User: What surface of glutaminyl-peptide cyclotransferase from Alphaproteobacteria does this nanobody cover?

Target: MALALPAAAPQTPPATPVAAPAPPPVEKPILVHSYPHDSTAFTEGLLIADGALYESTGREGQSVIRQVDLTSGKTLRQATVPDGLFGEGIVAWGPELRSVTWHGGRGFRWSRPGLKKLGEWKYAGEGWAMTDDGHQIILSDGTSRLRFLNPATMAVARTLDVTVNGRPLKYLNELEYIDGQIWANVWMTPYIVRIDPGSGEVKGVVDLSELVARAGVTDRDSVANGIAYDRAKHRIFVTGKNWPELYEIRLNSSVR

Starting nanobody: QVQLVESGGGLVQAGGSLRLSCVVSGSIDLNSETGWYRQAPGKQRELVAAIHSVGITKYVDSVKGRFTISKDNAKKTVYLQMNSLKPEDTADYFCNLRNSLSGRRQVWGQGTQVTVSS

In silico complex, binder last:
């Protein structure tokens, strides 16, 4: 009488090796022009709407949303973020700007260009930055996940998990939608990533390290942050927190 | 404080492969970028590849498609897999760790020699 050994659990055959996808290309942008930027501005949001430049700044008790003259860097008008809250990103939607704050899940609606407070809205967790794809508002919160909001209700309609080289990419910060891709500053790095809005894959990296050096800031909090796109003129602008300049840039490649 | 120890260099025939390792001892800032640089005799040290703690990688054009940088966070080790080696890849290879914001506070390893014979 022979004792049968228990059969080993079936092993899945090794999968045929799949070639690792090529890492996203990294490029340094071409500097087209430098503009003055208020070096006291802790930039948390930047956008162009109808030819006008808008900036949202942070720091508790000091936060504003403002229209800025591109050529001079001077404030044309501003509004104070309520209740001493730490202001974060902004997005233009129709006749409004909408803004978020860092903690407390409180957002605000503002008339544009008048910057009069029109109301509040609420969201879960932290708010870092916003942009839109023409259909939905896109919100970052420093995680690797972007929230897509219904612009009528501001409720989350879907989420997108962002990856680079097969791994979650955290610290997604200031956002802009450019030529079908989500551009995001990566907090505490000199990188802007170009994200495919369907897959969440990073398709390219814009390396701002030479512009960071040109800005000459040494404080650890004075990171690259702020991407504005003039869609009508196809002009891209970048800046950073407490940077003395705002830079107009162009990519060597127009390919994503 | 922070120390970098390279290994994996050696003599290899053209078309061959080597894997360099850089073991990082000590505390690492969250926003560190670890890179491999190389220096051929009489030349300036040049970037070969770098990997940021967030996972973004970059490569010099001459190695794209042939070299792969990767990391193992549990082992605090950064790897450079070098395939399809060419004689012009012959150099001392140095590991570097730097703060990604300013590019300051750099730490260098002592290097490992790679020689590619034809």
């Amino acid at each position: 009488m022979a004792l049968a050994l228990p059969a080993a659990a079936p092993q899945t055959p090794p999968a045929t090796p799949v070639a690792a996808p090529a890492p996203p290309p990294v490029e340094k942008p071409i500097l087209v022009h430098s503009y003055p930027h208020d070096s006291t501005a802790f930039t948390e949001g930047l956008l162009i709407a109808d030819g006008a430049l808008y900036e949202s700044t942070g720091r508790e008790g000091q936060s504003v949303i403002r229209q800025v003259d591109l050529t001079s860097g001077k404030t044309l008008r501003q509004a104070t973020v309520p209740d001493g809250l730490f202001g974060e990103g902004i997005v233009a939607w129709g006749p409004e700007l909408r803004s978020v704050t860092w903690h407390g899940g409180r957002g605000f609606r503002w008339s544009r260009p008048g910057l009069k407070k029109l109301g509040e809205w609420k969201y879960a967790g932290e708010g870092w930055a916003m942009t839109d794809d023409g259909h939905q508002i896109i919100l970052s919160d420093g995680t690797s996940r972007l929230r897509f909001l219904n612009p009528a209700t501001m409720a989350v309609a879907r989420t997108l998990d962002v990856t680079v080289n097969g791994r979650p990419l955290k610290y997604l910060n200031e956002l802009e939608y450019i030529d079908g891709q989500i551009w995001a500053n990566v907090w505490m790095t000199p990188y802007i990533v170009r994200i495919d809005p369907g897959s969440g894959e990073v398709k390219g990296v814009v390396d701002l390290s030479e512009l960071v050096a040109r800005a000459g800031v040494t404080d650890r909090d004075s990171v690259a942050n702020g991407i504005a796109y003039d869609r009508a003129k196809h002009r891209i602008f970048v800046t950073g927190k407490n940077w003395p300049e705002l830079y107009e840039i162009r990519l060597n490649s127009s390919v994503r | 404080q922070v120390q970098l120890v390279e290994s994996g260099g050696g003599l290899v025939q053209a078309g061959g492969s080597l894997r360099l390792s850089c073991v990082v001892s000590g505390s690492i800032d969250l926003n560190s970028e670890t890179g491999w640089y190389r220096q051929a005799p009489g030349k300036q040290r040049e970037l070969v590849a770098a990997i940021h703690s967030v996972g973004i990688t970059k490569y010099v054009d001459s190695v794209k498609g042939r070299f792969t940088i990767s990391k193992d966070n549990a082992k605090k080790t950064v790897y450079l897999q070098m395939n399809s080696l060419k004689p012009e890849d012959t150099a001392d290879y140095f590991c570097n760790l730097r703060n990604s914001l300013s590019g300051r506070r750099q730490v260098w390893g002592q290097g490992t020699q790679v020689t590619v014979s034809s």

Model: It covers a largely hydrophobic patch of loops and strands, including the target's Leu169, Tyr171, Met188, Thr189, Tyr191 and Val205, with polar Asn165 and Asp207 alongside. The nanobody's CDR2 supplies most of the contact, helped by CDR1 and CDR3. All structures and binding outcomes here are computed, not measured. Numbering is sequential along each chain, with no antibody scheme, and the parent in each round is the best design so far.

User: What does L30V+S102T+R105N do? In CDR1, Leu30 rests against the target's Tyr171, while Ser102 and Arg105 in CDR3 have no lasting contact.

Model: It is predicted to strengthen binding and becomes the parent. Val30 still meets Tyr171, Thr102 and Asn105 stay uninvolved, and the binder's Lys58 gains a hydrogen bond to the target's Tyr191. That bond may help, but no single replacement can be credited.

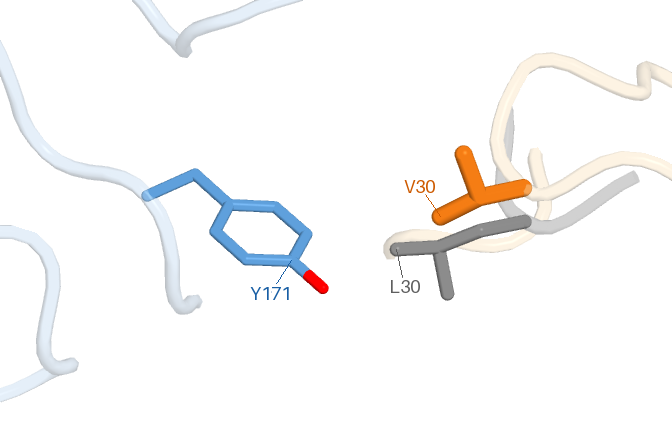
L30V beside Tyr171, with the old side chain gray, the new one orange and target residues blue. Dashes in these pictures mark polar contacts in a single prediction; only those that persist from model to model count as bonds in the text.

User: And I56S+K58F+L101E? Ile56 lies against the target's Tyr191 and Val205, and Leu101 against Met188 and Thr189. Lys58 touches Val26, bonds to Tyr191 and forms a salt bridge with Asp207.

Model: This is predicted to weaken binding, so the parent stays. The nanobody docks differently: Ser56 only grazes Met188, and Phe58 meets Arg220. Glu101 pairs with the target's Lys241 and hydrogen-bonds to Trp187, but sits near the like charges of its Glu44 and Glu88. Losing hydrophobic contacts and the Asp207 bridge probably undermines the original pose.

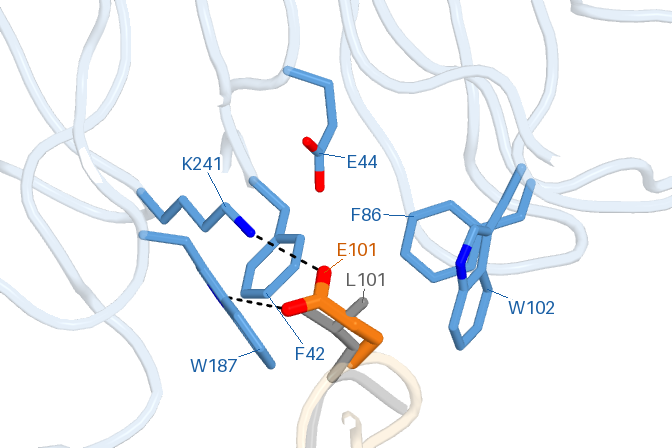
L101E among the target's Glu44, Phe86, Trp102, Trp187 and Lys241, with the old binder laid onto the new pose.

User: What about I56W+T57G+Y59H? Next to Ile56, Thr57 hydrogen-bonds to the target's Asn165, and Tyr59 contacts Pro23.

Model: The set is predicted to destabilize the complex greatly and is dropped. No reliable pose emerges, so explanations are tentative. Tryptophan may be too bulky for the space by Tyr191 and Val205, and glycine has no hydroxyl to offer Asn165.

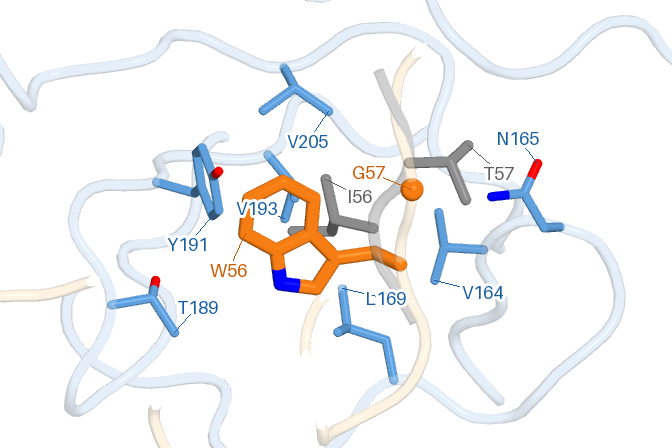
I56W and T57G laid onto the parent's pose, near the target's Asn165, Tyr191 and Val205.

User: How does V30T+I56K+Y59T fare? These binder residues touch Tyr171, the Tyr191 and Val205 patch, and Pro23, respectively.

Model: It is predicted to bind far more weakly, and the parent stands. Its placement on the target is uncertain. All three replacements make nonpolar contacts more polar, and a lysine charge among hydrophobic side chains could be costly.

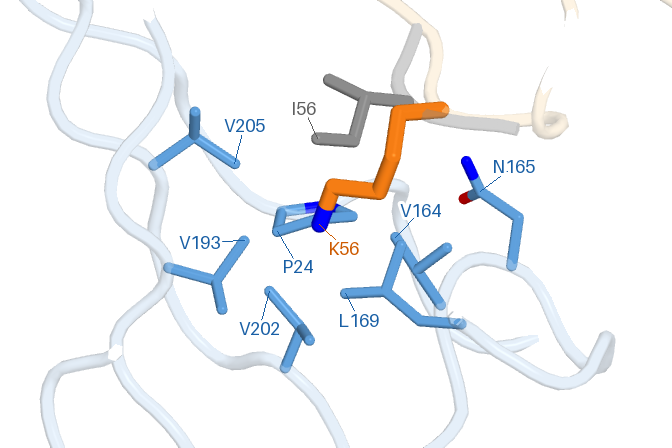
I56K laid onto the parent's pose, near the target's Leu169, Val193 and Val205.

User: Take V54M+K58R+S100A. Val54 nestles among the target's Leu169, Tyr171 and Thr189, Lys58 bridges to Asp207, and Ser100 brushes Met188 and Pro190.

Model: Binding is predicted to weaken sharply, so none is kept. There is no trustworthy structure to inspect. Methionine may be too long for valine's niche, and arginine keeps the charge but may not reproduce lysine's geometry.

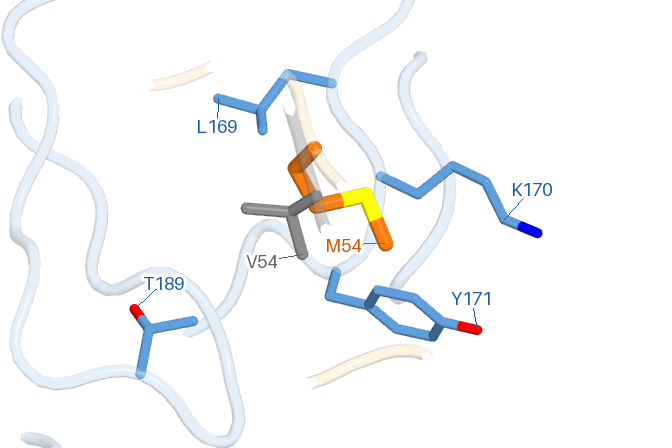
V54M beside the target's Leu169, Lys170, Tyr171 and Thr189.

User: What happens with H52R+T57I+L101G? His52 sits against the target's Thr189 and Tyr191, Thr57 bonds to Asn165, and Leu101 covers Met188 and Thr189.

Model: They are predicted to destabilize the complex severely and are discarded. The modelled nanobody finds no dependable position. Isoleucine cannot make threonine's side-chain hydrogen bond, glycine removes leucine's nonpolar surface, and arginine puts a long, charged chain in place of a compact ring. Any of these could matter.

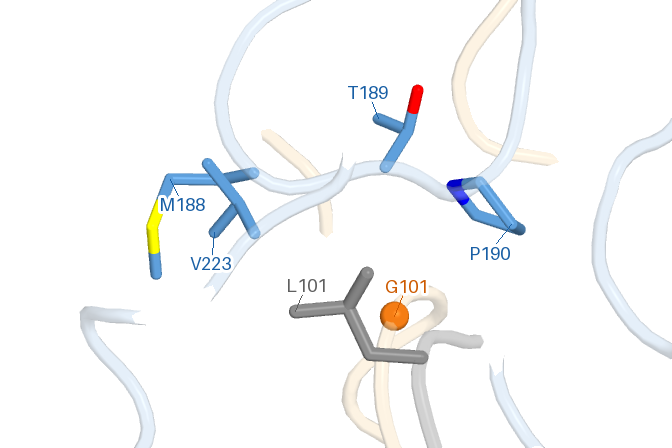
L101G near the target's Met188, Thr189, Pro190 and Val223.

User: And N31Y+H52W+S100I? Asn31 contacts the target's Met188, His52 contacts Thr189 and Tyr191, and Ser100 lightly touches Met188 and Pro190.

Model: This variant is predicted to bind much more weakly, leaving the parent in place. The docking is too uncertain to assign contacts. Every replacement adds bulk around the same stretch of target, so crowding is plausible.

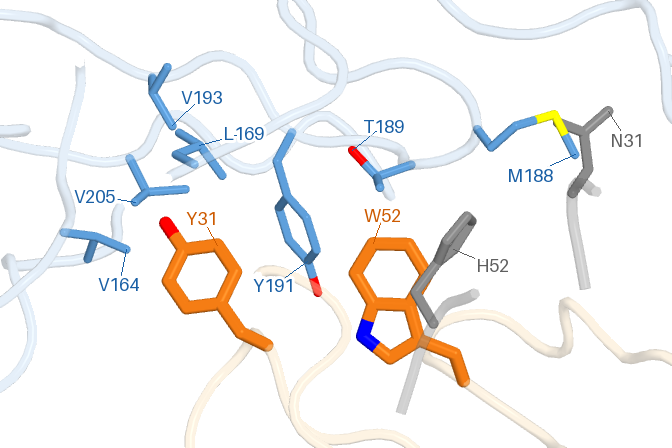
H52W and N31Y around the target's Met188, Thr189 and Tyr191.

User: What about S100F alone, where serine just skims the target's Met188 and Pro190?

Model: It is predicted to weaken binding greatly and is not kept. Phe100 does settle against Pro190 and Tyr191, but the pose shifts and the binder's Thr57 loses its bond to Asn165. The ring seems to fit only by displacing the nanobody, so a new contact in CDR3 costs an existing one in CDR2.

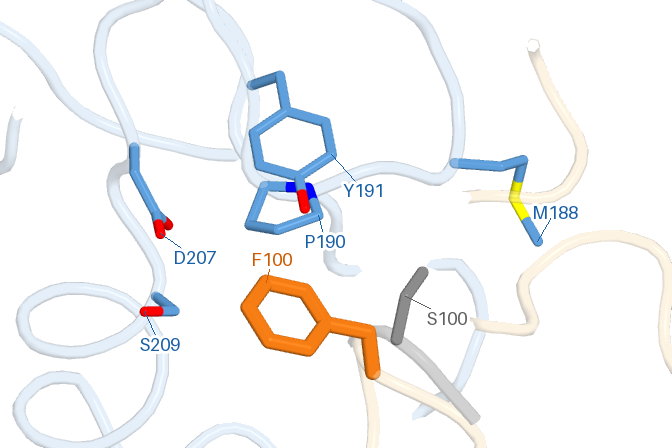
S100F near the target's Met188, Pro190 and Tyr191.

User: How about H52M+I56L+Y59W? His52 and Ile56 both adjoin the target's Tyr191, and Tyr59 lies against Pro23.

Model: Together they are predicted to destabilize the complex strongly, and the parent remains. No convincing pose is found. Leucine stays aliphatic and tryptophan aromatic, so shape may matter as much as chemical class, though the loss of histidine's ring could equally be responsible.

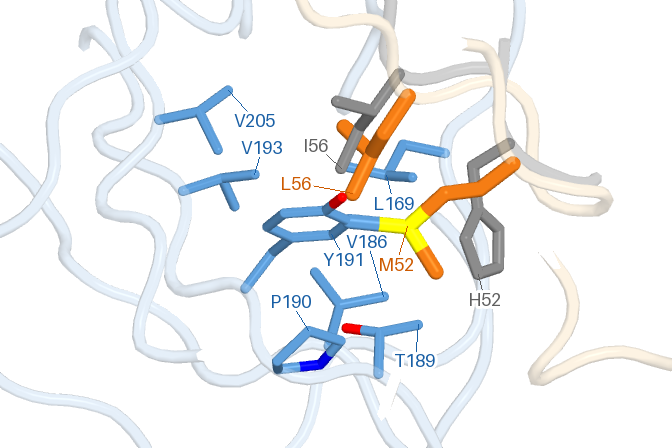
I56L and H52M near the target's Thr189, Tyr191, Val193 and Val205.

User: What does D29A do? In this parent, Asp29 of CDR1 has no persistent partner on the target.

Model: Predicted binding is essentially unchanged, and Asp29 stays. Alanine makes no lasting contact either, so there is apparently little to lose or gain in this setting.

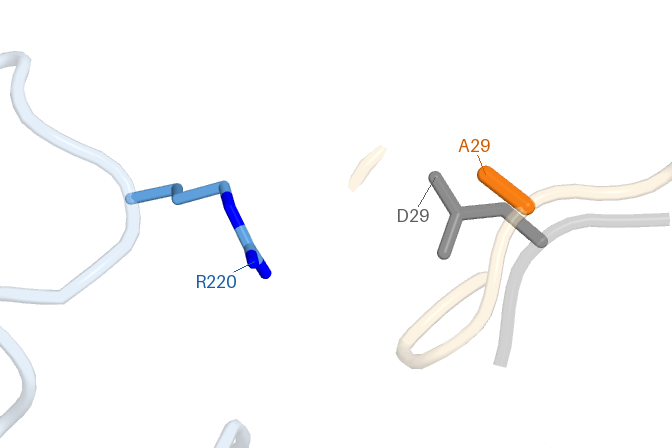
D29A near the target's Arg220.

User: And N31S, where asparagine leans on the target's Met188?

Model: It is predicted to stabilize the complex and becomes the parent. Ser31 only brushes Met188, while the binder's Val30 now reaches that methionine. In this new parent, Asp29 also forms a salt bridge with the target's Arg220. The smaller side chain probably lets CDR1 settle more closely, bringing a nonpolar neighbor onto Met188.

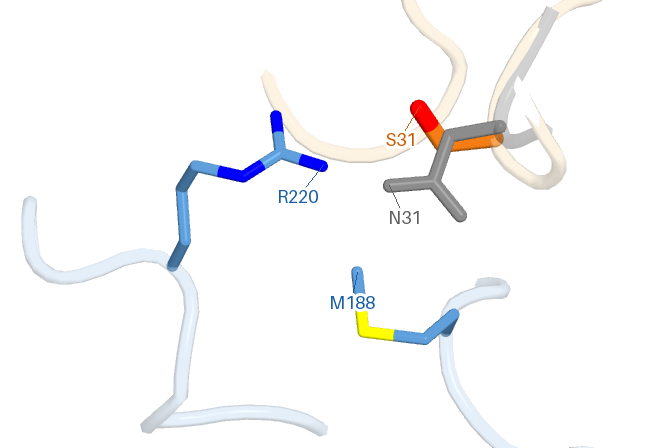
N31S near the target's Met188 and Arg220.

User: What of D29N+V30L+Q106E? Asp29 pairs with Arg220, Val30 touches Tyr171 and Met188, and Gln106 in CDR3 has no steady contact.

Model: The variant is predicted to bind about as tightly as the parent, which is retained. Leu30 adds the target's Trp187 to its contacts, and Ser31 hydrogen-bonds to the backbone of Met188. Asn29 loses the salt bridge, and Glu106 remains unengaged. The gains and the loss may cancel.

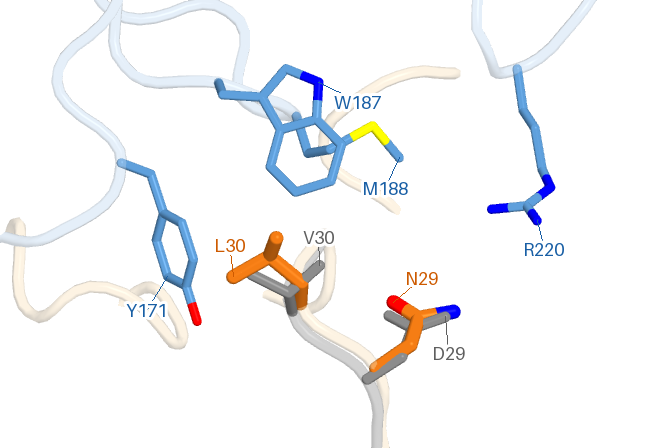
V30L and D29N near the target's Tyr171, Trp187, Met188 and Arg220.

User: Consider K58I+S100D+L101I. Lys58 engages the target's Val26, Tyr191 and Asp207, Ser100 grazes Met188 through Pro190, and Leu101 rests on Met188 and Thr189.

Model: This is predicted to weaken binding substantially and is set aside. Ile58 touches Val26 and Tyr191 but can form neither the hydrogen bond nor the salt bridge. Asp100 scarcely reaches Arg220, and Ile101 trades Met188 for Pro190, though Ser31 now sits against Met188. Losing lysine's polar bonds is a likely cost, but it is not isolated here.

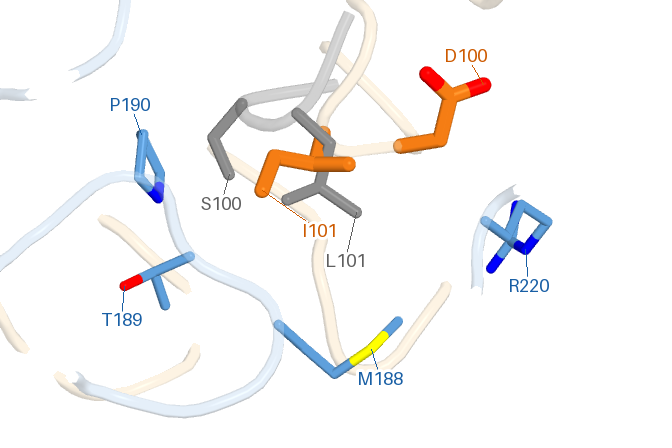
L101I and S100D near the target's Met188, Thr189, Pro190 and Arg220.

User: And D29S+G55S+T57N? Asp29 bridges to the target's Arg220, while the Gly55 backbone and Thr57 both hydrogen-bond to Asn165.

Model: Much weaker binding is predicted, so the parent carries on. Ser55 keeps the backbone bond and Ser31 gains one to Met188, but Asn57 only skims Val26 and Asn165. The Arg220 bridge and the bond from Lys58 to Tyr191 both vanish. Since the Asp29 bridge can go without a net penalty in the round with D29N, the disturbance in CDR2 is the likelier cause.

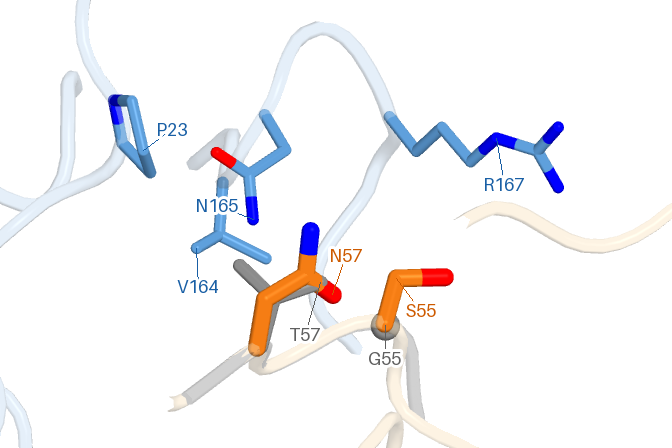
G55S and T57N near the target's Pro23, Val164, Asn165 and Arg167.

User: What about V30I+S32E+Q106L? Val30 contacts the target's Tyr171 and Met188, while Ser32 and Gln106 have no stable partner.

Model: It is predicted to bind more tightly and becomes the parent. Ile30 spans Tyr171, Trp187 and Met188, while Glu32 and Leu106 make no lasting contact. Leu30 reaches the same residues in the round with D29N, but here the Asp29 salt bridge survives too. That combination may explain the gain, although indirect effects of the other replacements remain possible.

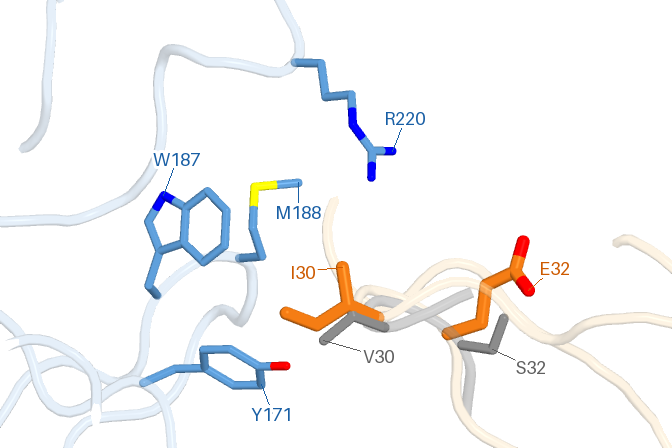
V30I and S32E near the target's Tyr171, Trp187, Met188 and Arg220.

User: Which design is best overall?

Model: This latest parent, which differs from the start by L30I+N31S+S32E+S102T+R105N+Q106L. It is predicted to bind far more tightly than the starting nanobody, with a confidently modelled interface.

Final nanobody: QVQLVESGGGLVQAGGSLRLSCVVSGSIDISEETGWYRQAPGKQRELVAAIHSVGITKYVDSVKGRFTISKDNAKKTVYLQMNSLKPEDTADYFCNLRNSLTGRNLVWGQGTQVTVSS

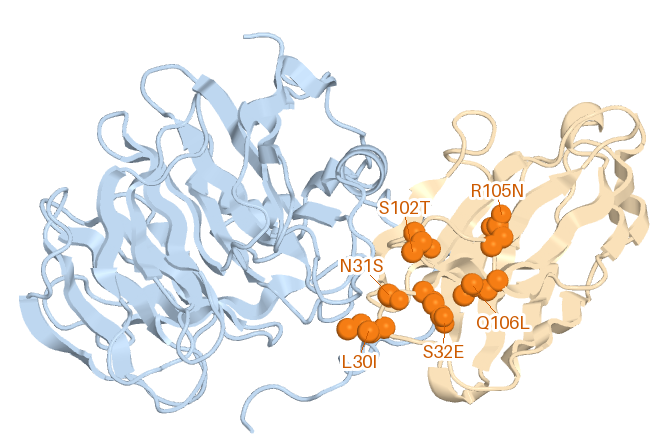
The final complex, with the target pale blue, the binder pale orange and side chains that differ from the start as orange spheres.

User: So what does this target want from a binder?

Model: The predictions favor keeping CDR2 intact: His52 against the target's Thr189 and Tyr191, compact hydrophobic Val54 by Leu169 and Tyr171, Ile56 on Tyr191 and Val205, and Tyr59 on Pro23. Polar bonds complete it, from the Gly55 backbone and Thr57 to Asn165, and from Lys58 to Tyr191 and Asp207. These positions change only in combinations, so their individual importance is inferred.

In CDR1, the predictions favor an aliphatic residue at 30 reaching Tyr171, Trp187 and Met188, a small serine at 31, and perhaps an acid at 29 facing Arg220. Glu33, never varied, also bonds to Tyr191. In CDR3, they favor serine at 100 and leucine at 101, over Met188 to Pro190. They argue against a bulky ring at 100 and, less certainly, against adding bulk or charge to CDR2's close nonpolar contacts or giving up its bonds to Asn165 and Asp207.